# Side-chain changes in a minibinder against NrdH-redoxin

The target was NrdH-redoxin, a small redox protein from *Alkalicoccus*. Its mostly helical site combined hydrophobic and charged residues, and faced two helices of a 72-residue minibinder.

Target sequence: MSVRLYTTNDCIECNFVKQALDARGVPYEVRNVREDAQYQEEVEALGYLGVPVMVYQGEAVKGMVPELEALIEKAAADQAE

Starting binder sequence: QHHQTLAEVDEEARRIGRRMRRMVLRMIRRQKAAGGSAKSRRTVRALRKRLRNVKKMVRAYRRKKRAEAQQQ

In silico complex, binder last:
């Protein structure tokens, strides 16, 4: 089970979310929407128009909102097993 | 094709900085509530490093976006 993080070029919020995942020891796959049009289609299918979007265990959250930090902590707790 | 004024860049940078700081401060609080283990203390130190760097990140972003706005 892994985290997917949708990003774009020159995205300070995306880079900060990466730093938060790194600080919590959570491995993640980056999907940069500028590298593959399919990634933008995936973001839109999740109901969003922009990034960062984190997906873990079927849960998706856009932006640096409390729900995102909760999802990071859920992923981090699962890594402690 | 939307372009940003310098004032809009500054306001955006301030909003982003507030969100970044709030996010990392909550993560630190959660980690401290989990206890004082060596792993937890290392995590808090890593998060505090990110917190100290927020201002630098936002300044660099603001400079770049202001330069882009002036080139348009």
């Amino acid at each position: 089970m892994s985290v997917r993080l949708y990003t774009t070029n020159d995205c300070i919020e995306c880079n900060f979310v990466k730093q938060a995942l790194d600080a919590r020891g959570v491995p993640y796959e980056v999907r940069n929407v500028r590298e593959d049009a399919q990634y933008q289609e995936e973001v839109e299918a999740l109901g969003y128009l922009g990034v960062p979007v984190m997906v873990y265990q079927g849960e998706a959250v856009k932006g640096m909102v409390p729900e995102l930090e909760a999802l990071i902590e859920k992923a981090a707790a699962d890594q402690a097993e | 094709q939307h372009h940003q004024t310098l004032a809009e860049v500054d306001e955006e940078a301030r909003r982003i900085g507030r969100r970044m700081r709030r996010m990392v401060l909550r993560m630190i609080r959660r980690q401290k509530a989990a206890g004082g283990s060596a792993k937890s203390r290392r995590t808090v130190r890593a998060l505090r490093k990110r917190l100290r760097n927020v201002k630098k990140m936002v300044r660099a972003y603001r400079r770049k976006k202001r330069a882009e706005a002036q080139q348009q």

All structures and binding effects described here were computed, not measured. Each design was made from, and compared with, the best so far, called the working design. Only binder residues were changed.

## The hydrophobic center

Design 1 changed arginine 30 to tyrosine and methionine 57 to serine. The arginine had touched target Glu73, and the methionine target Ile12, Phe16 and Gln19. The pair ranked far worse. Tyr30 still met Glu73, but Ser57 only grazed Ile12, suggesting a loss of hydrophobic cover.

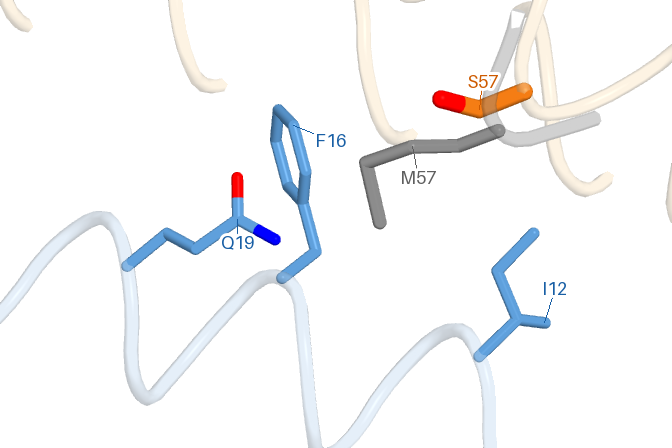
Methionine 57 (gray) to serine (orange), with target Ile12, Phe16 and Gln19 (blue). Throughout, dashed lines are the polar contacts of just the one model drawn; some don't hold up in repeat predictions, and the text doesn't count them.

Design 2 changed only methionine 57 to tyrosine, over the same three target residues. It came out far behind in the prediction. The binder could not be placed reliably, perhaps because a rigid ring fitted poorly where flexible methionine had lain.

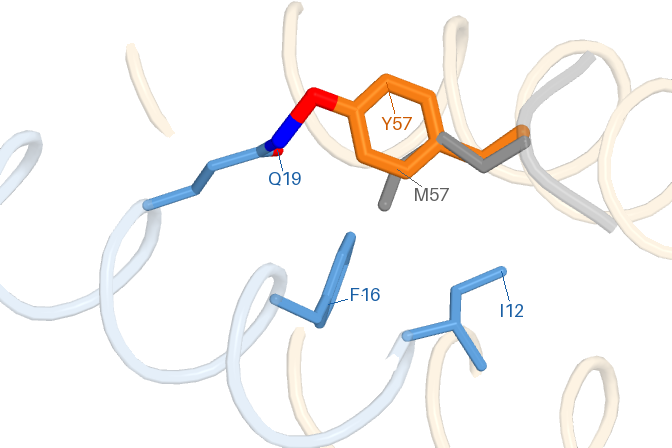
Methionine 57 to tyrosine, with target Ile12, Phe16 and Gln19.

Design 3 changed methionine 20 to leucine, against target Ile12, Phe16 and Met64, and arginine 30 to histidine, against target Glu73. The calculation strongly disfavored it and gave no dependable binding arrangement. Leucine's branched shape may have fitted badly, although histidine could also have been responsible.

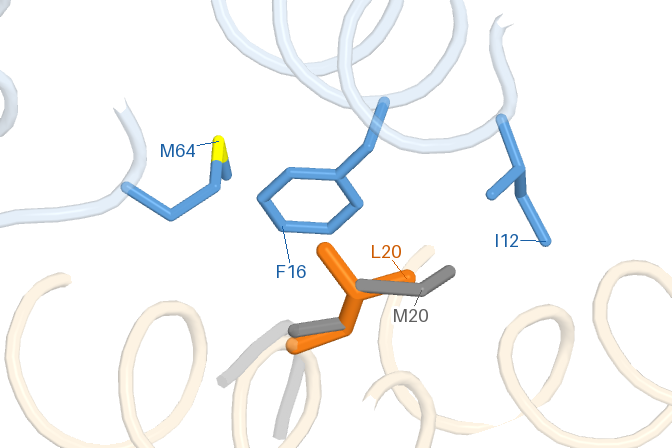
Methionine 20 to leucine, with target Ile12, Phe16 and Met64.

## Along both binder helices

Design 4 changed threonine 43 to aspartate and tyrosine 61 to valine, which had touched target Arg24 and Ile12, respectively. It ranked far worse. Asp43 formed a salt bridge with Arg24, and Val61 still reached Ile12, but binder Met57 no longer did. The charge pair apparently could not offset disturbed packing.

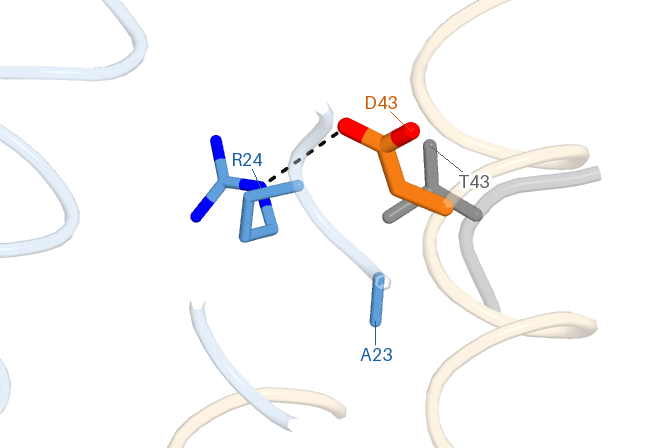
Threonine 43 to aspartate, with target Ala23 and Arg24.

Design 5 changed methionine 27 to tyrosine, against target Ala20 and Arg24, and arginine 50 to threonine, against target Gln19. The prediction put it far behind. Its placement was uncertain, leaving crowding by tyrosine and the shorter reach of threonine as possible causes.

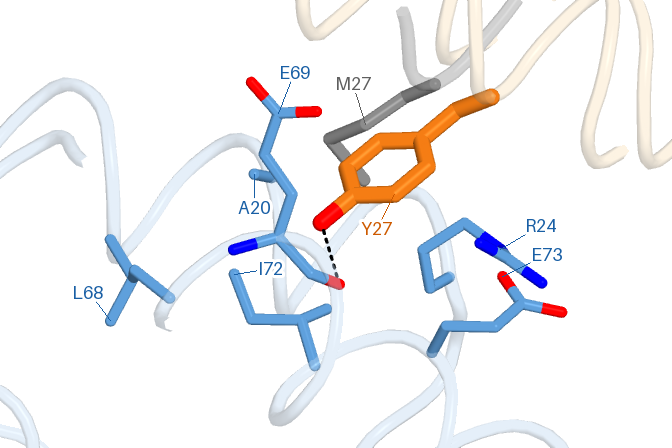
Methionine 27 to tyrosine, with target residues including Ala20, Arg24 and Ile72.

Design 6 changed isoleucine 16 to leucine and glutamine 31 to arginine. The isoleucine had rested on target Ile12, while the glutamine had brushed target Arg24. This combination was strongly disfavored. Leu16 met target Glu13 instead. Arg31 paired with target Glu73 but also lay against the positively charged Arg24, where repulsion was likely.

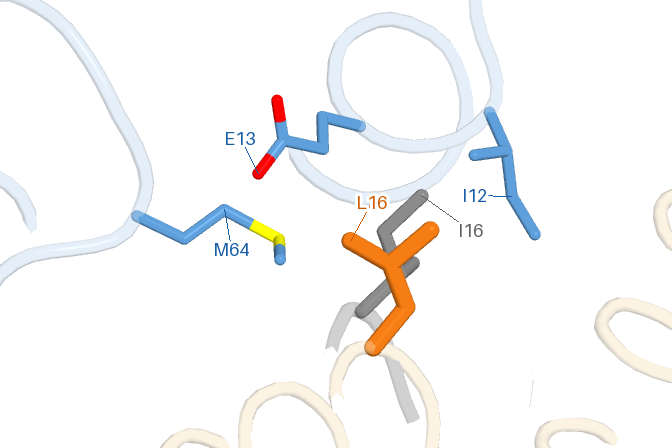
Isoleucine 16 to leucine, with target Ile12, Glu13 and Met64.

Design 7 changed methionine 57 to asparagine, over target Ile12, Phe16 and Gln19, and lysine 64 to arginine, at a salt bridge with target Asp10. It ranked far worse, with no reliable complex. Since arginine preserved the charge, polar asparagine on a hydrophobic surface seemed the likelier cause.

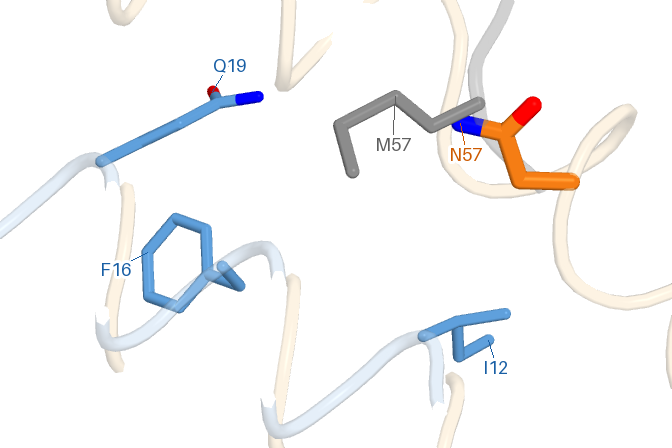
Methionine 57 to asparagine, with target Ile12, Phe16 and Gln19.

Design 8 changed leucine 47 to methionine, against target Ala23, and valine 58 to serine, at the edge of target Ile12. It fell far behind in the prediction, and its position was unresolved. Serine, being polar and a weak helix former, may have loosened the binder's own packing.

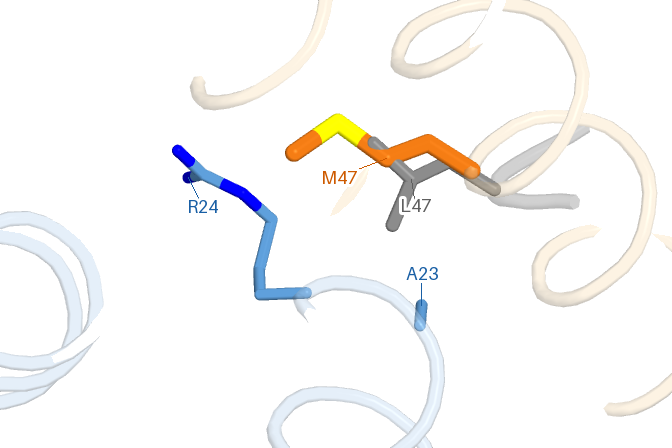
Leucine 47 to methionine, with target Ala23 and Arg24.

## Around target Ile12 and Glu13

Design 9 changed arginine 19 to glutamine and methionine 20 to serine. Both had touched target Met64; the arginine had also formed a salt bridge with target Glu13, and the methionine had covered target Ile12 and Phe16. The calculation heavily disfavored the pair. No trustworthy placement emerged, plausibly because a charge and a large hydrophobic side chain were removed together.

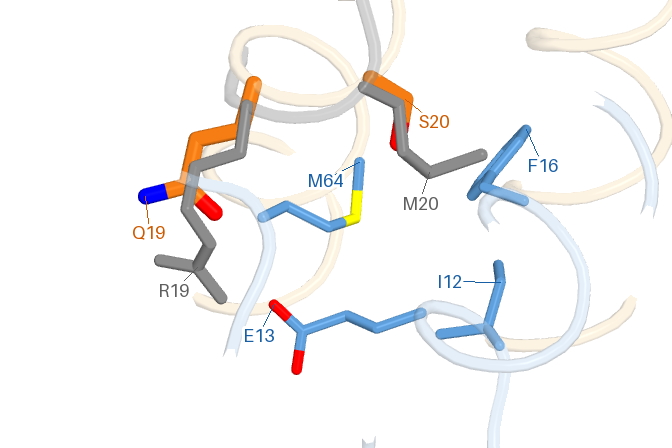
Methionine 20 to serine and arginine 19 to glutamine, with target Ile12, Glu13, Phe16 and Met64.

Design 10 changed valine 58 to isoleucine, where contact with target Ile12 had been marginal. It ranked better and replaced the starting sequence as the working design. Ile58 also only skimmed Ile12, so contacts did not explain the gain, though better packing within the binder was possible.

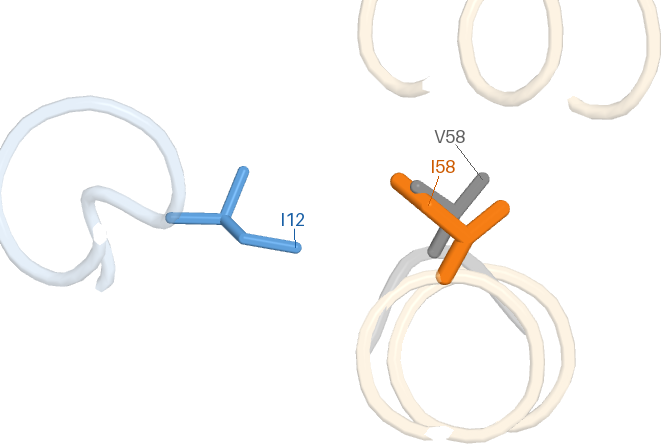
Valine 58 to isoleucine, with target Ile12.

Design 11 changed arginine 19 to lysine, at the salt bridge with target Glu13, and threonine 43 to serine, against target Arg24. It came out ahead, and both changes were kept. Lys19 held the bridge and touched target Met64, while Ser43 added a hydrogen bond to Arg24. Binder Met27 and Gln31 gained contact with target Ile72 and Arg24, respectively, suggesting a closer fit.

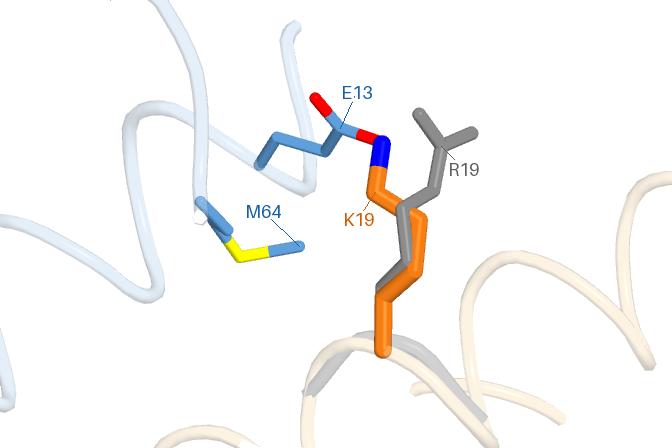
Arginine 19 to lysine, with target Glu13 and Met64.

Design 12 changed lysine 19 to arginine, beside target Glu13 and Met64, and tyrosine 61 to histidine, against target Ile12. It ranked about the same and was not adopted. Arg19 kept the salt bridge but left Met64. His61 still touched Ile12, so a smaller ring appeared adequate.

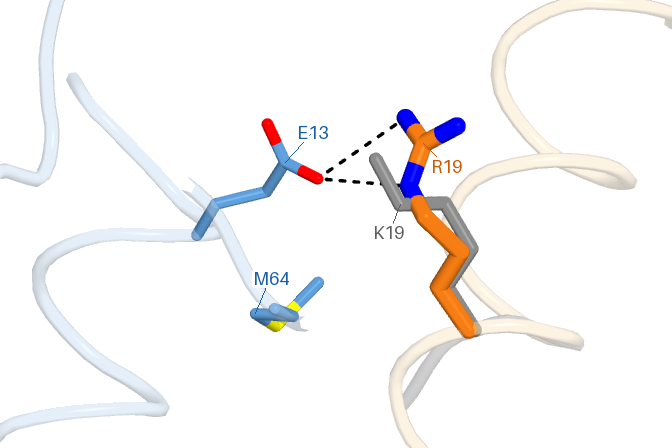
Lysine 19 to arginine, with target Glu13 and Met64.

## Target Phe16 and the surrounding rim

Design 13 changed valine 24 to threonine and arginine 50 to leucine. Both had contacted target Phe16, and the arginine had hydrogen-bonded to target Gln19. The calculation favored this pair, which was carried forward. Thr24 scarcely reached Phe16, but Leu50 lay across target Phe16, Gln19 and Ala20. Binder Asn53 now hydrogen-bonded to Gln19, and binder Met57 reached target Asn15. These gains may have outweighed the loss of the binder's Lys19 salt bridge and of its Met23 and Met27 contacts with target Met64 and Ile72, respectively.

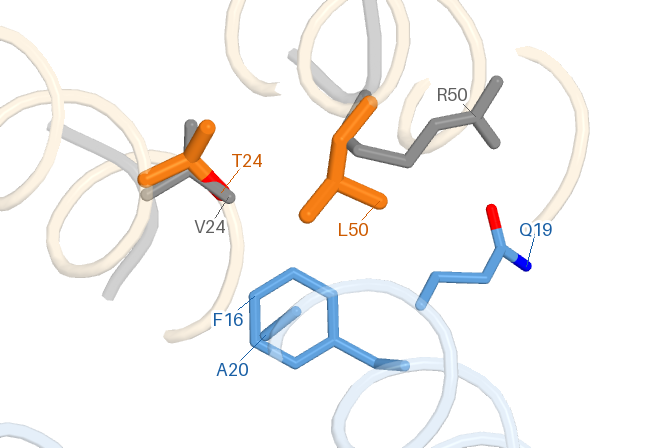
Arginine 50 to leucine and valine 24 to threonine, with target Phe16, Gln19 and Ala20.

Design 14 changed leucine 25 to tyrosine, at a position without persistent target contact. The ranking hardly moved, and leucine stayed. Tyrosine likewise found no lasting partner, probably because it pointed away from the interface.

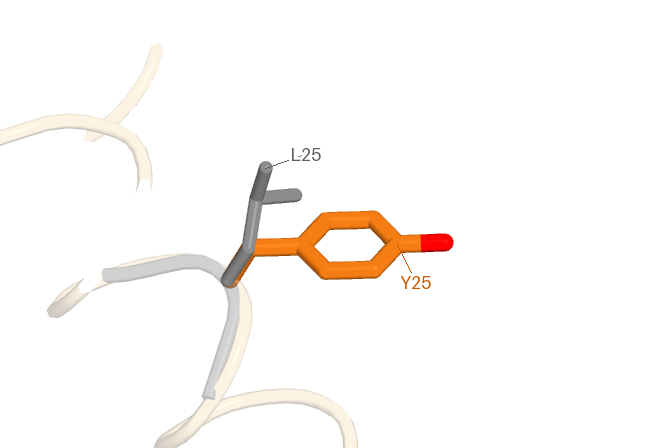
Leucine 25 to tyrosine, with no target residue near enough to draw.

Design 15 changed serine 43 to aspartate, at the hydrogen bond with target Arg24, and leucine 47 to phenylalanine, against target Ala23. It ranked worse. Asp43 formed a salt bridge with Arg24, and Phe47 touched both target residues. Binder Met27 shifted from Arg24 to target Ile72, while binder Met23 gained target Met64 and Leu68. The ring may have crowded Arg24, or aspartate may have suited the helix poorly.

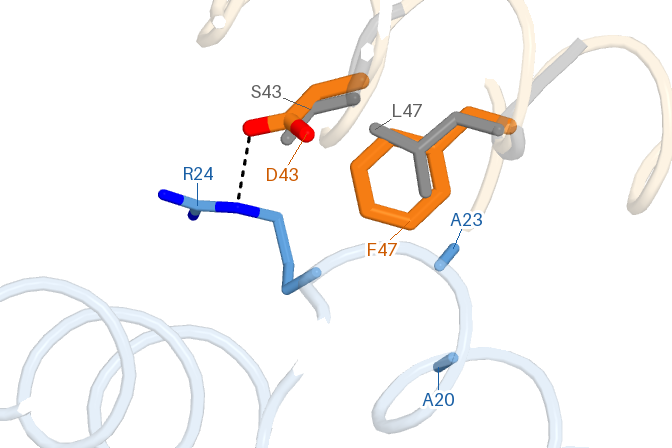
Leucine 47 to phenylalanine and serine 43 to aspartate, with target Ala20, Ala23 and Arg24.

Design 16 changed arginine 26 to glutamine, at a salt bridge with target Glu69, and alanine 46 to leucine, against target Ala23. It came out about level and was set aside. Both positions kept their neighbors, but the bridge disappeared, as did the contact of binder Arg30 with target Glu73. New contacts from binder Met23 to target Met64 and Val65 possibly compensated.

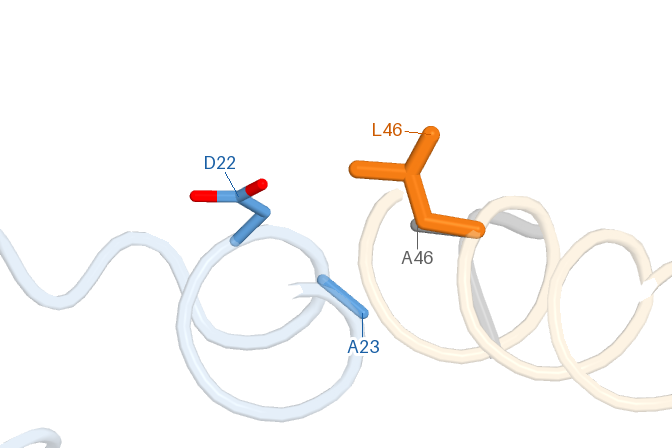
Alanine 46 to leucine, with target Asp22 and Ala23.

Design 17 changed methionine 20 to tyrosine, against target Ile12, Phe16 and Met64, and threonine 24 to lysine, at the fringe of Phe16. It was strongly disfavored. The complex could not be modelled with confidence; a bulky ring, a charge near hydrophobic surface, or both may have interfered.

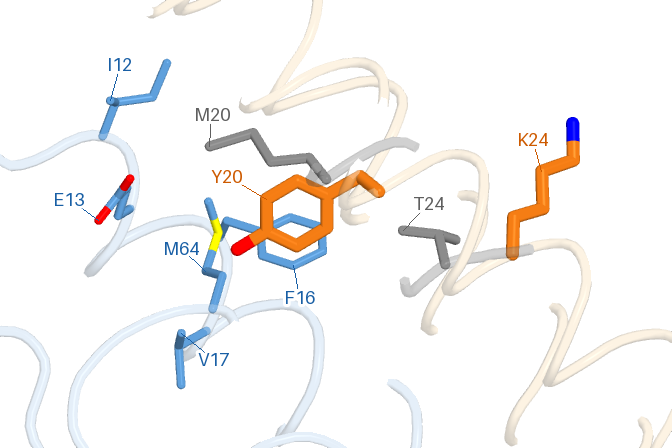
Methionine 20 to tyrosine and threonine 24 to lysine, overlaid on the working design's pose, with target residues including Ile12, Phe16 and Met64.

Design 18 changed only lysine 19 to arginine, against target Met64. The calculation showed no clear preference, and lysine remained. Arginine made the same contact. This equivalence hinted that Ser43 had driven the gain in design 11, although the surrounding sequence had since changed.

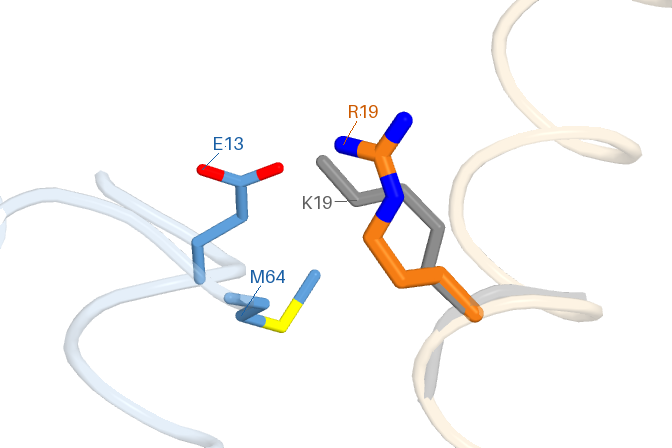
Lysine 19 to arginine, with target Glu13 and Met64.

## The whole interface

Design 13 was the best overall, ranking far better than the start with a confidently predicted interface. It carried valine 58 to isoleucine, arginine 19 to lysine, threonine 43 to serine, valine 24 to threonine and arginine 50 to leucine.

Final binder sequence: QHHQTLAEVDEEARRIGRKMRRMTLRMIRRQKAAGGSAKSRRSVRALRKLLRNVKKMIRAYRRKKRAEAQQQ

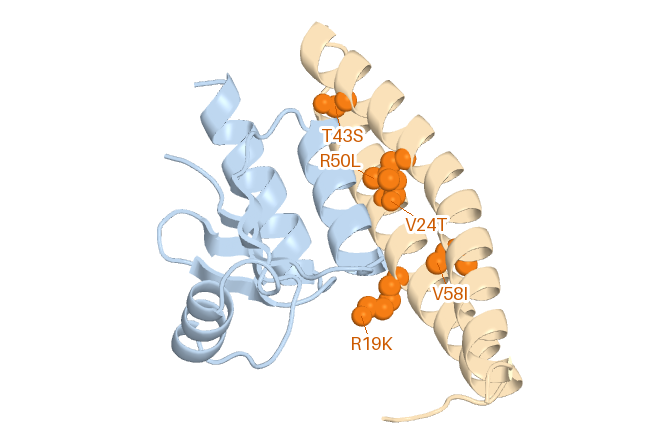
The final complex, with the target pale blue, the binder pale orange and side chains differing from the start as orange spheres.

The predictions favored flexible or aliphatic hydrophobic side chains over target Ile12, Phe16, Ala20 and Met64, supplied by binder Met20, Met23, Met27, Leu50, Val54 and Met57. At the edge of this patch, they preferred isoleucine to valine at binder position 58 and accepted tyrosine or histidine at 61.

Around it, the favored binder used neutral hydrogen-bonding residues, Ser43 and Asn53, against target Arg24 and Gln19. Binder Arg26 and Lys64 paired with target Glu69 and Asp10, although the Glu69 bridge appeared dispensable. Either lysine or arginine served at binder position 19.

The predictions argued against replacing binder Met20, Met27 or Met57. Every design that did so ranked far worse, though only tyrosine at 57 was tested alone. Designs adding salt bridges through aspartate at 43 or arginine at 31 also fell behind, each alongside another change. Preserving the hydrophobic fit therefore seemed to matter more for predicted binding than adding charge pairs.